# Mutating a minibinder against a Sulfurovum beta-lactamase

The target is a beta-lactamase from unclassified Sulfurovum.

Target sequence: MKKILLASILVLSMSSFTHAESDEFDDDLGEELTEREIVQDYIDDCNNHGDYYGCFSVAMKYEKGEVLEKDISKAIEYYEKACKLGSEEGCKMAEKLKVK

Starting binder sequence: NRKLRLARKSALKDAEIFGEIGLRESLEYYARKMEEAGALEAYQIMEDALYDLATGIKPFETIRREFIERLRRVL

Here is the predicted structure of the unmutated complex.
Amino acid sequence: MKKILLASILVLSMSSFTHAESDEFDDDLGEELTEREIVQDYIDDCNNHGDYYGCFSVAMKYEKGEVLEKDISKAIEYYEKACKLGSEEGCKMAEKLKVK
Amino acid sequence: NRKLRLARKSALKDAEIFGEIGLRESLEYYARKMEEAGALEAYQIMEDALYDLATGIKPFETIRREFIERLRRVL
């Protein structure tokens, strides 16, 4: 599976850990931790730098339950933040989710 | 650099989902991130797609497909 197979045997290493390169024990955990770091960058961009696509990205994560636990109320909150900062798509998504 | 690769993967996911306005906003964000980090090849790919969106000459689906293909080659 991987060139770190020995380590990954020790890794054994397993499944999230598995099978395509990056396979086994560390692969899925490493990917998830890095995705959390990216989500934290989005949050920082949204809250601290007025960057509406950061808000929009967090909203999508809440809406779909990717990296973050699905929470439609929080998704709406973050889409509205994006909208107020100038994101046309954020405005549309906030309205779309409220209509449901 | 792992963060930059994952940011490029996130841009690919956006391109598969969004219509023209959403893709433009996504590309503006990610192109800025690539430029700031010195990821000039990815930056150029994103700027090329933004240029095509602005001119309106190519169909949107062609722009989306070409962007996805090019970005995957440098992922």

Every structure and binding outcome here is computed, and none is measured.

## Tyr29Ile

Tyr29, on the binder's second helix, rests against target Tyr42, Asp51 and Tyr53 and hydrogen-bonds to target Asp45. The prediction flags Tyr29Ile as a possible affinity loss relative to the parent, meaning the best design so far.

The variant cannot be placed reliably on the target. Isoleucine has neither a broad ring nor a hydroxyl, so it probably gives up both kinds of contact. The starting design remains the parent.

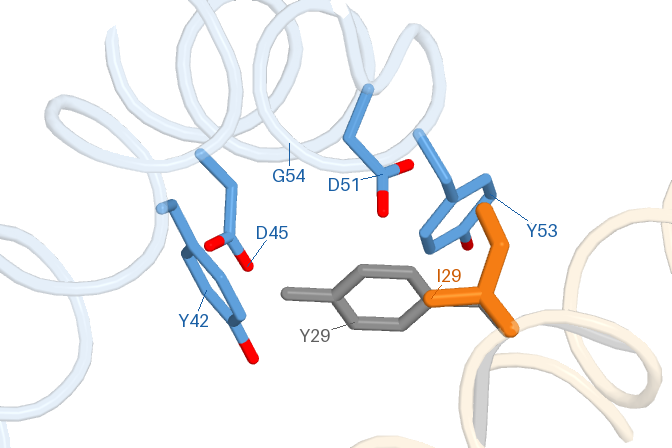
Tyr29Ile overlaid on the parent's pose, with the old side chain gray, the new one orange, and target Tyr42, Asp45, Asp51, Tyr53 and Gly54 blue. These views use one predicted model apiece and draw its polar contacts as dashes; the description keeps to bonds found in a majority of the models.

## Glu25His

Binder Glu25, one turn earlier, lies against target Tyr53. The binder bearing Glu25His is predicted to perform much like the parent.

Histidine touches target Tyr53, Phe56 and Glu89 and hydrogen-bonds to the last. The binder shifts, gaining contacts along helix 1 while its Tyr29 leaves target Tyr53. These changes may cancel out, and Glu25 stays.

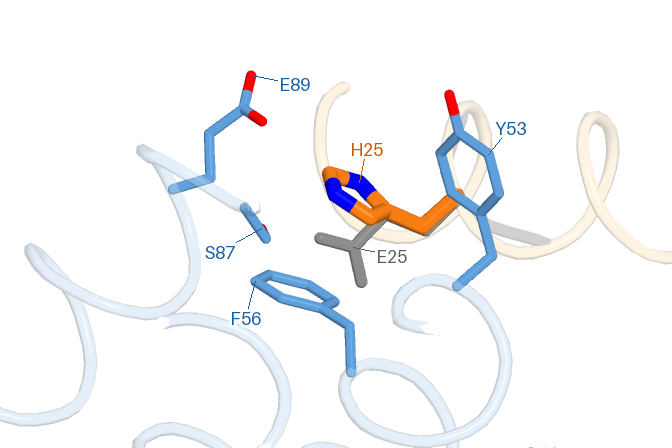
Glu25His near target Tyr53, Phe56 and Glu89, with the parent overlaid on the new pose.

## Arg2Tyr and Glu25Pro

On helix 1, binder Arg2 hydrogen-bonds to target Thr34 and the backbone of target Gly30, while binder Glu25 meets target Tyr53. In silico, Arg2Tyr with Glu25Pro should lower affinity.

No dependable binding arrangement emerges. Tyrosine may not reproduce arginine's hydrogen bonds, and proline may distort helix 2, but the two effects cannot be separated. Neither mutation is kept.

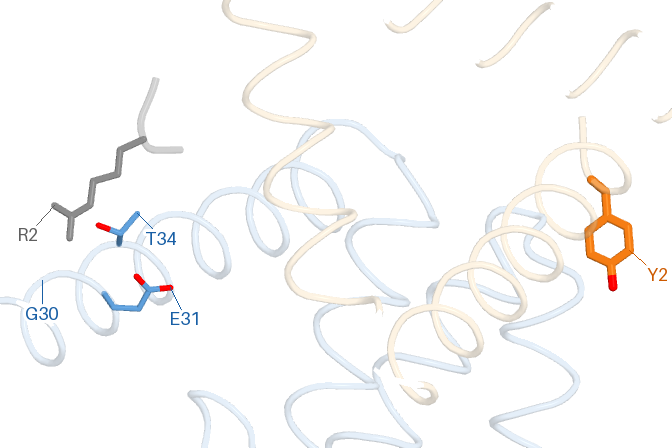
Arg2Tyr overlaid on the parent's pose beside target Gly30, Glu31 and Thr34.

## Tyr30Ile

Binder Tyr30, on helix 2, hydrogen-bonds to target Tyr42. The calculation marks Tyr30Ile as affinity-reducing.

The modelled complex is too uncertain to interpret. A short, nonpolar side chain cannot make that hydrogen bond, which plausibly explains the loss. Tyr30 stays.

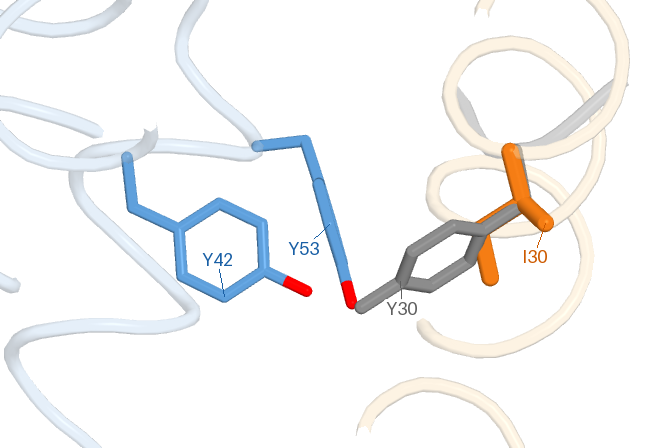
Tyr30Ile with target Tyr42 and Tyr53.

## Lys33Glu

Further along helix 2, binder Lys33 forms a salt bridge with target Asp45. Lys33Glu is flagged for a possible drop in predicted affinity.

The variant has no trustworthy pose. Reversing the charge would put two carboxylates together, likely turning attraction into repulsion. The parent keeps its lysine.

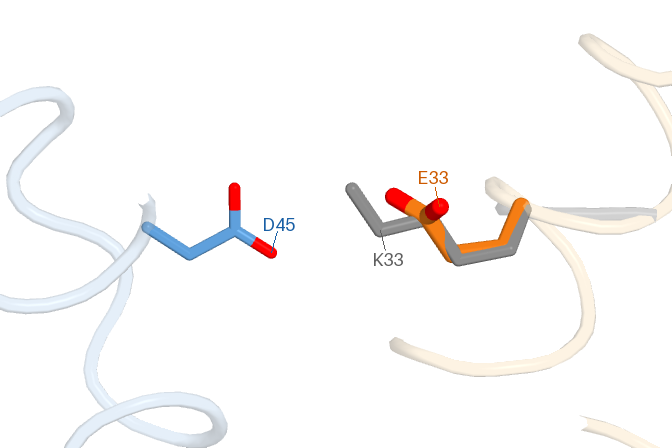
Lys33Glu overlaid on the parent's pose beside target Asp45.

## Glu25Leu

Leucine replaces the binder glutamate that leans on target Tyr53. The binder bearing Glu25Leu underperforms the parent in the prediction and is set aside.

Its position on the target is unresolved. Leucine might seem a natural partner for an aromatic ring, but the tolerance of histidine suggests that this site also calls for a polar group.

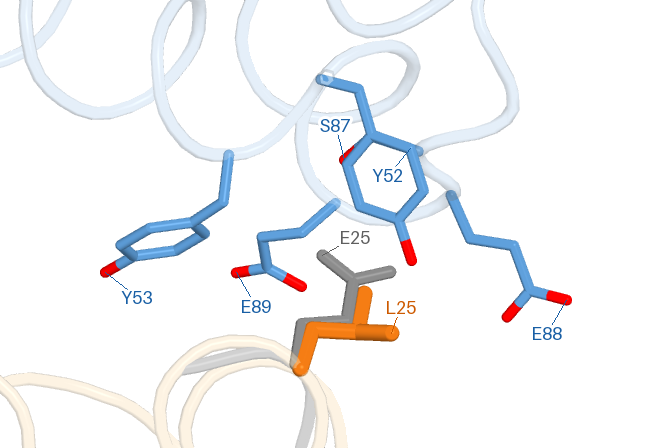
Glu25Leu overlaid on the parent's pose among target Tyr52, Tyr53, Ser87, Glu88 and Glu89.

## Leu6Arg and Ile21Thr

Binder Leu6, on helix 1, contacts target Thr34, and binder Ile21, on helix 2, only grazes target Glu89 and Lys92. In silico, Leu6Arg with Ile21Thr should raise affinity, and this variant becomes the parent.

Arg6 forms salt bridges with target Glu31 and Glu35 and lies along target Thr34 and Ile38. Thr21 settles against target Glu88. Either charge pairing or the smaller, polar residue could suit these acidic surroundings, so neither mutation can take the credit alone.

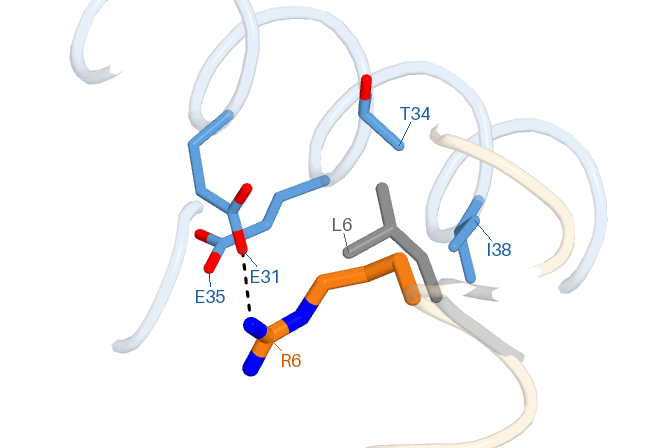
Leu6Arg with target Glu31, Thr34, Glu35 and Ile38.

## Tyr30Lys

In this parent, binder Tyr30 hydrogen-bonds to target Tyr42 and also presses against target Tyr53. Tyr30Lys is predicted to be strongly affinity-reducing and is dropped.

No convincing complex is found. Although the target is rich in acids, this position faces two tyrosines, where a flexible cation apparently cannot stand in for a ring.

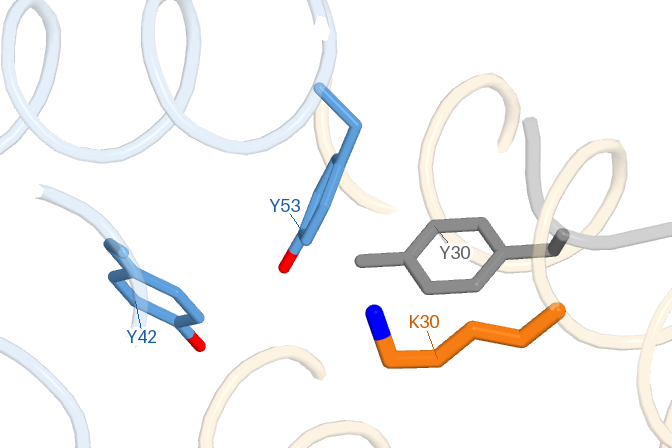
Tyr30Lys with target Tyr42 and Tyr53.

## Glu25Asn

Binder Glu25 now touches target Tyr52, Ser87 and Glu89. It hydrogen-bonds to target Ser87 and the backbone of target Glu88, despite that residue's nearby negative charge. The prediction flags Glu25Asn as a possible affinity loss.

Asparagine hydrogen-bonds instead to target Ser57 and the backbone of target Tyr53. The binder shifts, and its Arg6 loses the salt bridge to target Glu35. The shorter side chain's new contacts seem not to repay those it gives up, and Glu25 stays.

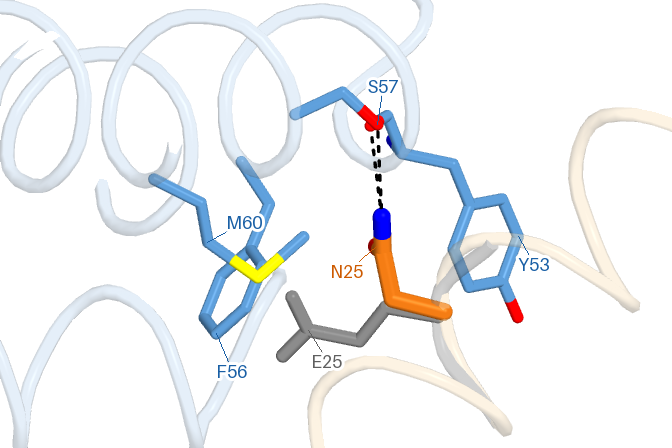
Glu25Asn near target Tyr53, Phe56 and Ser57, with the parent overlaid on the new pose.

## Tyr30Leu

Leucine replaces the binder tyrosine that engages target Tyr42 and Tyr53. The binder bearing Tyr30Leu is predicted to fall far below the parent and is discarded.

Its pose is unreliable. Leucine generally suits helices, so the likelier problem is the missing ring and hydroxyl.

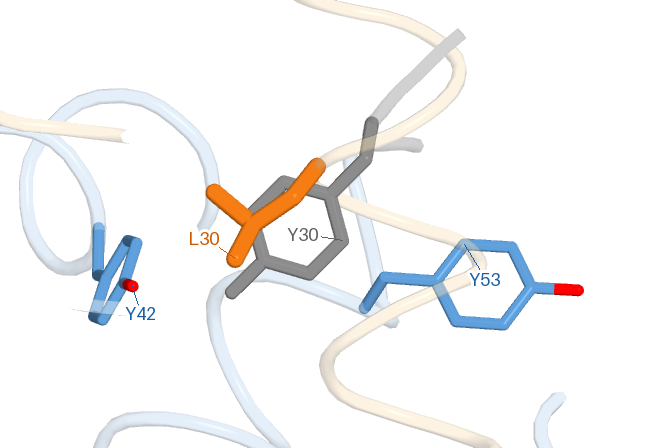
Tyr30Leu with target Tyr42 and Tyr53.

## Thr21Tyr

Binder Thr21 sits against target Glu88. In silico, Thr21Tyr should lower affinity.

Tyrosine merely brushes target Glu89, and binder Ser26 loses its hydrogen bond to target Tyr53. The large ring may fit this spot poorly and disturb its neighbours. Thr21 is retained.

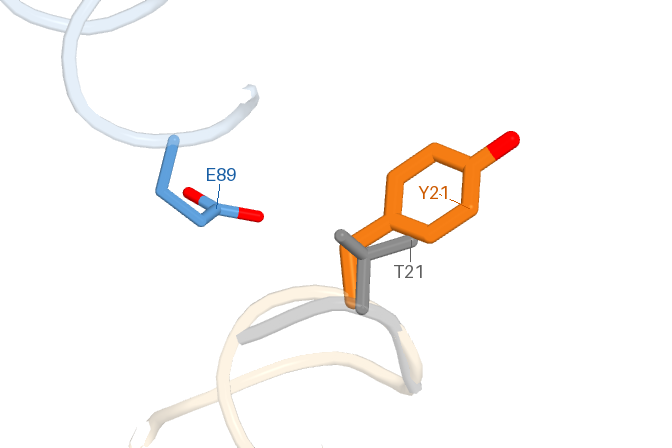
Thr21Tyr near target Glu89, with the parent overlaid on the new pose.

## Glu25Thr and Ser26Tyr

Binder Glu25 hydrogen-bonds to target Ser87 and Glu88, while its neighbour Ser26 nestles against target Tyr53 and hydrogen-bonds to it. Together, Glu25Thr and Ser26Tyr are computed to be strongly affinity-reducing.

The prediction offers no credible placement. Threonine may be too short to reach glutamate's partners, and tyrosine too bulky for serine's space. Either could be responsible, and both are dropped.

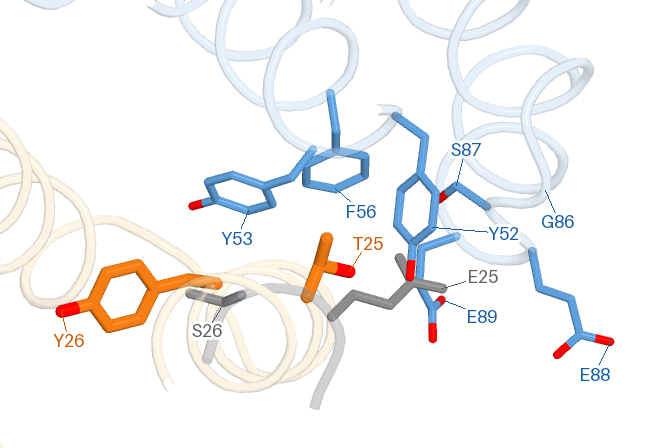
Glu25Thr and Ser26Tyr with target Tyr52, Tyr53, Phe56 and Gly86 through Glu89.

## Phe18Met

Phe18, in the loop between the binder's first two helices, contacts target Phe56 and Met60. The prediction flags Phe18Met as a possible large affinity gain, making this variant the parent.

Methionine keeps both contacts and also reaches target Tyr53. A flexible hydrophobic chain may follow this patch more closely than a rigid ring, although the contacts alone hardly explain so large an effect.

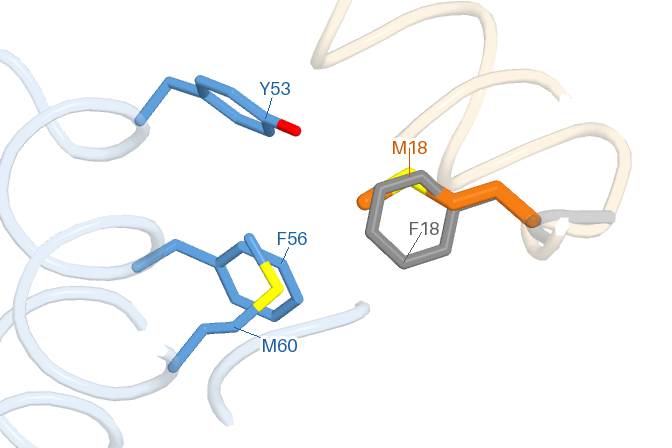
Phe18Met with target Tyr53, Phe56 and Met60.

## Ala7Leu

Binder Ala7, on helix 1, scarcely reaches target Ile38. The binder bearing Ala7Leu is predicted to outperform the parent and takes its place.

Leucine packs against that isoleucine, probably filling space that alanine leaves open. Nearby, binder Lys3 gains a salt bridge with target Glu37, while binder Met18 loses touch with target Tyr53.

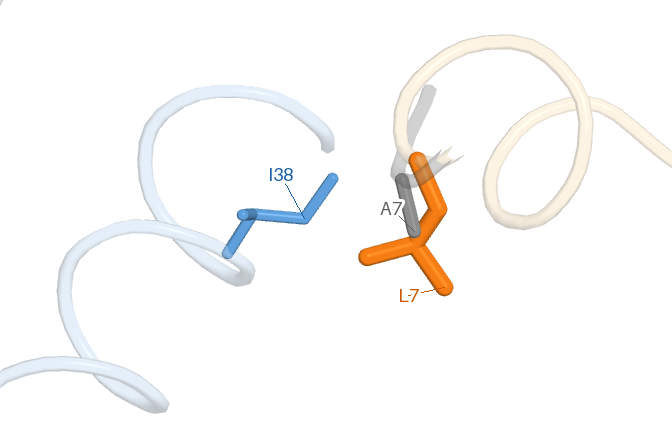
Ala7Leu with target Ile38.

## Arg6Trp and Leu7Met

Binder Arg6 pairs with target Glu31 and lies over target Thr34 and Ile38, the latter shared with binder Leu7. In silico, Arg6Trp with Leu7Met should lower affinity sharply.

Both new residues still touch target Ile38, but the salt bridge disappears, and binder Arg2 and Lys3 each lose some packing. Bulky tryptophan may unsettle helix 1, though methionine could also contribute. The parent is unchanged.

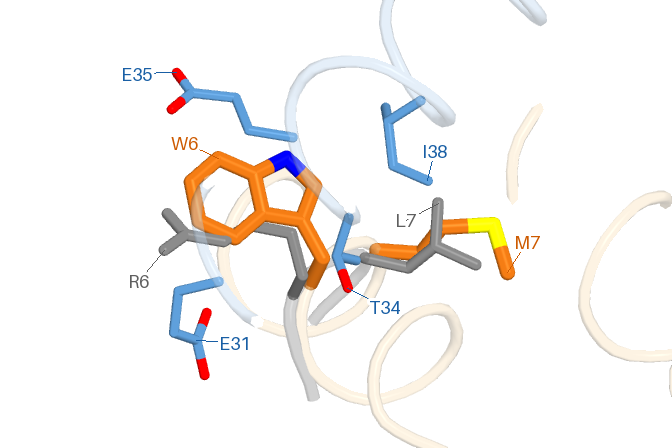
Arg6Trp and Leu7Met with target Glu31, Thr34, Glu35 and Ile38.

## Tyr30Val

Binder Tyr30 still links target Tyr42 and Tyr53. The calculation marks Tyr30Val as strongly affinity-reducing, so tyrosine stays.

As with isoleucine, lysine and leucine, no well-defined complex results. All four lack the ring and the hydroxyl, suggesting that at least one of those features matters.

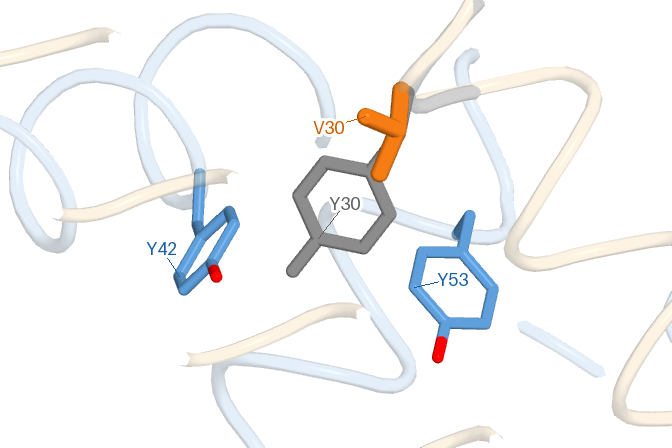
Tyr30Val overlaid on the parent's pose beside target Tyr42 and Tyr53.

## Arg32Lys

Binder Arg32, on helix 2, forms a salt bridge with target Asp51. The prediction flags Arg32Lys as possibly making no difference to affinity.

Lysine preserves the bridge, although binder Glu28 loses a hydrogen bond to target Tyr52. Positive charge appears to be enough here. With no clear gain, Arg32 remains.

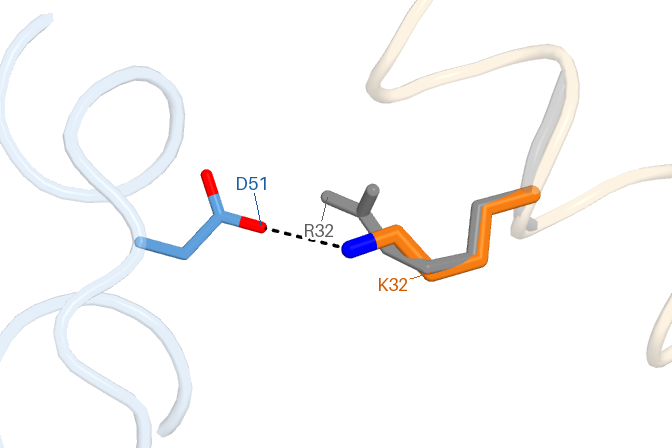
Arg32Lys with target Asp51.

## Lys3Asn

Binder Lys3, on helix 1, runs along target Thr34 and Ile38 and forms salt bridges with target Glu37 and Asp41. The binder bearing Lys3Asn is predicted to underperform the parent by a wide margin.

Asparagine makes no lasting contact with the target. It presumably lacks both the reach and the charge that this site rewards, and Lys3 is kept.

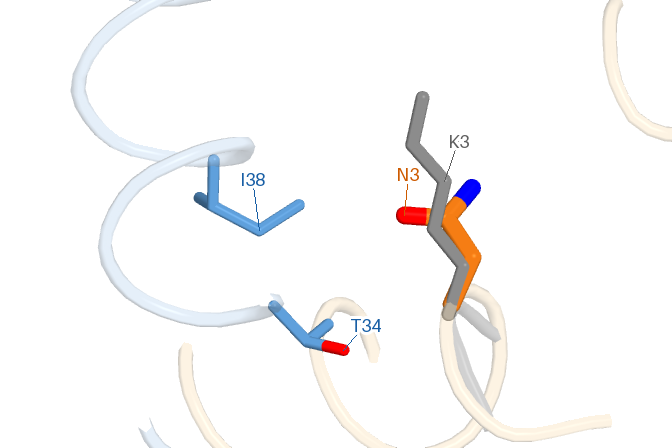
Lys3Asn near target Thr34 and Ile38, with the parent overlaid on the new pose.

## Arg6Leu and Pro59Glu

Binder Arg6 bridges to target Glu31 and touches target Thr34 and Ile38, whereas Pro59, in a binder loop, has no consistent target contact. In silico, Arg6Leu with Pro59Glu should raise affinity, and both are carried forward.

Leucine contacts the same three target residues without a salt bridge, and Glu59 finds no stable partner on the target. The contacts do not explain the gain or assign it to either mutation. They do suggest that position 6 can manage without a charge.

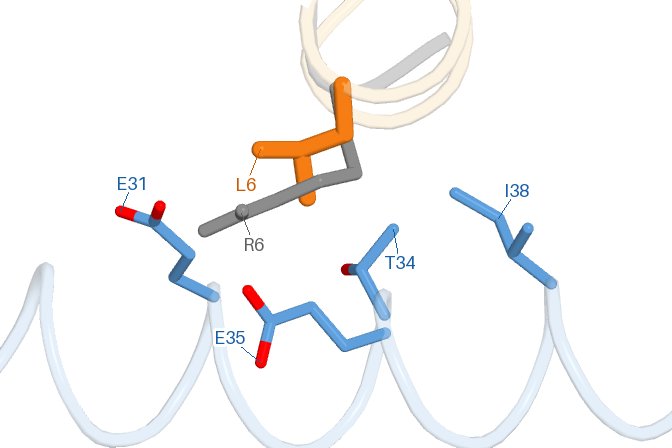
Arg6Leu with target Glu31, Thr34, Glu35 and Ile38.

## The resulting design

This last variant is the best overall, with far better predicted binding than the start. It carries Ala7Leu, Phe18Met, Ile21Thr and Pro59Glu, and position 6 is back to its original leucine.

Final binder sequence: NRKLRLLRKSALKDAEIMGETGLRESLEYYARKMEEAGALEAYQIMEDALYDLATGIKEFETIRREFIERLRRVL

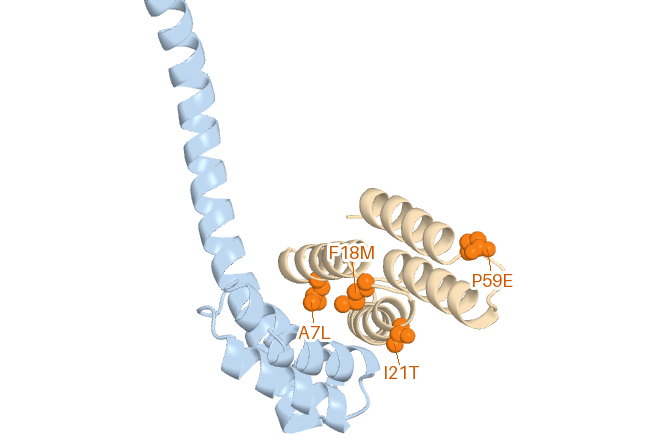
The final complex, with the target pale blue, the binder pale orange and the side chains that differ from the start as orange spheres.

## What this target wants from a binder

On binder helix 1, the predictions favor long basic side chains beside medium-sized hydrophobic ones. Arg2 pairs with target Asp27, and Lys3 with target Glu37 and Asp41, while the binder's Leu6 and Leu7 cover target Ile38. In the following loop, they favor methionine over phenylalanine at position 18, against target Phe56 and Met60.

On helix 2, they favor tyrosines at 29 and 30, combining packing and hydrogen bonds around target Tyr42, Asp45 and Tyr53. Positive charges at 32 and 33 meet target Asp51 and Asp45, with either arginine or lysine serving at 32. Small polar residues fit at 21 and 26, and glutamate or histidine at 25.

The predictions disfavor nonaromatic replacements for either tyrosine, an acid at 33, a short neutral residue at 3, leucine or asparagine at 25, and tyrosine at 21. Large aromatic residues at 6 and 26 also look unfavorable, though that evidence comes only from paired mutations.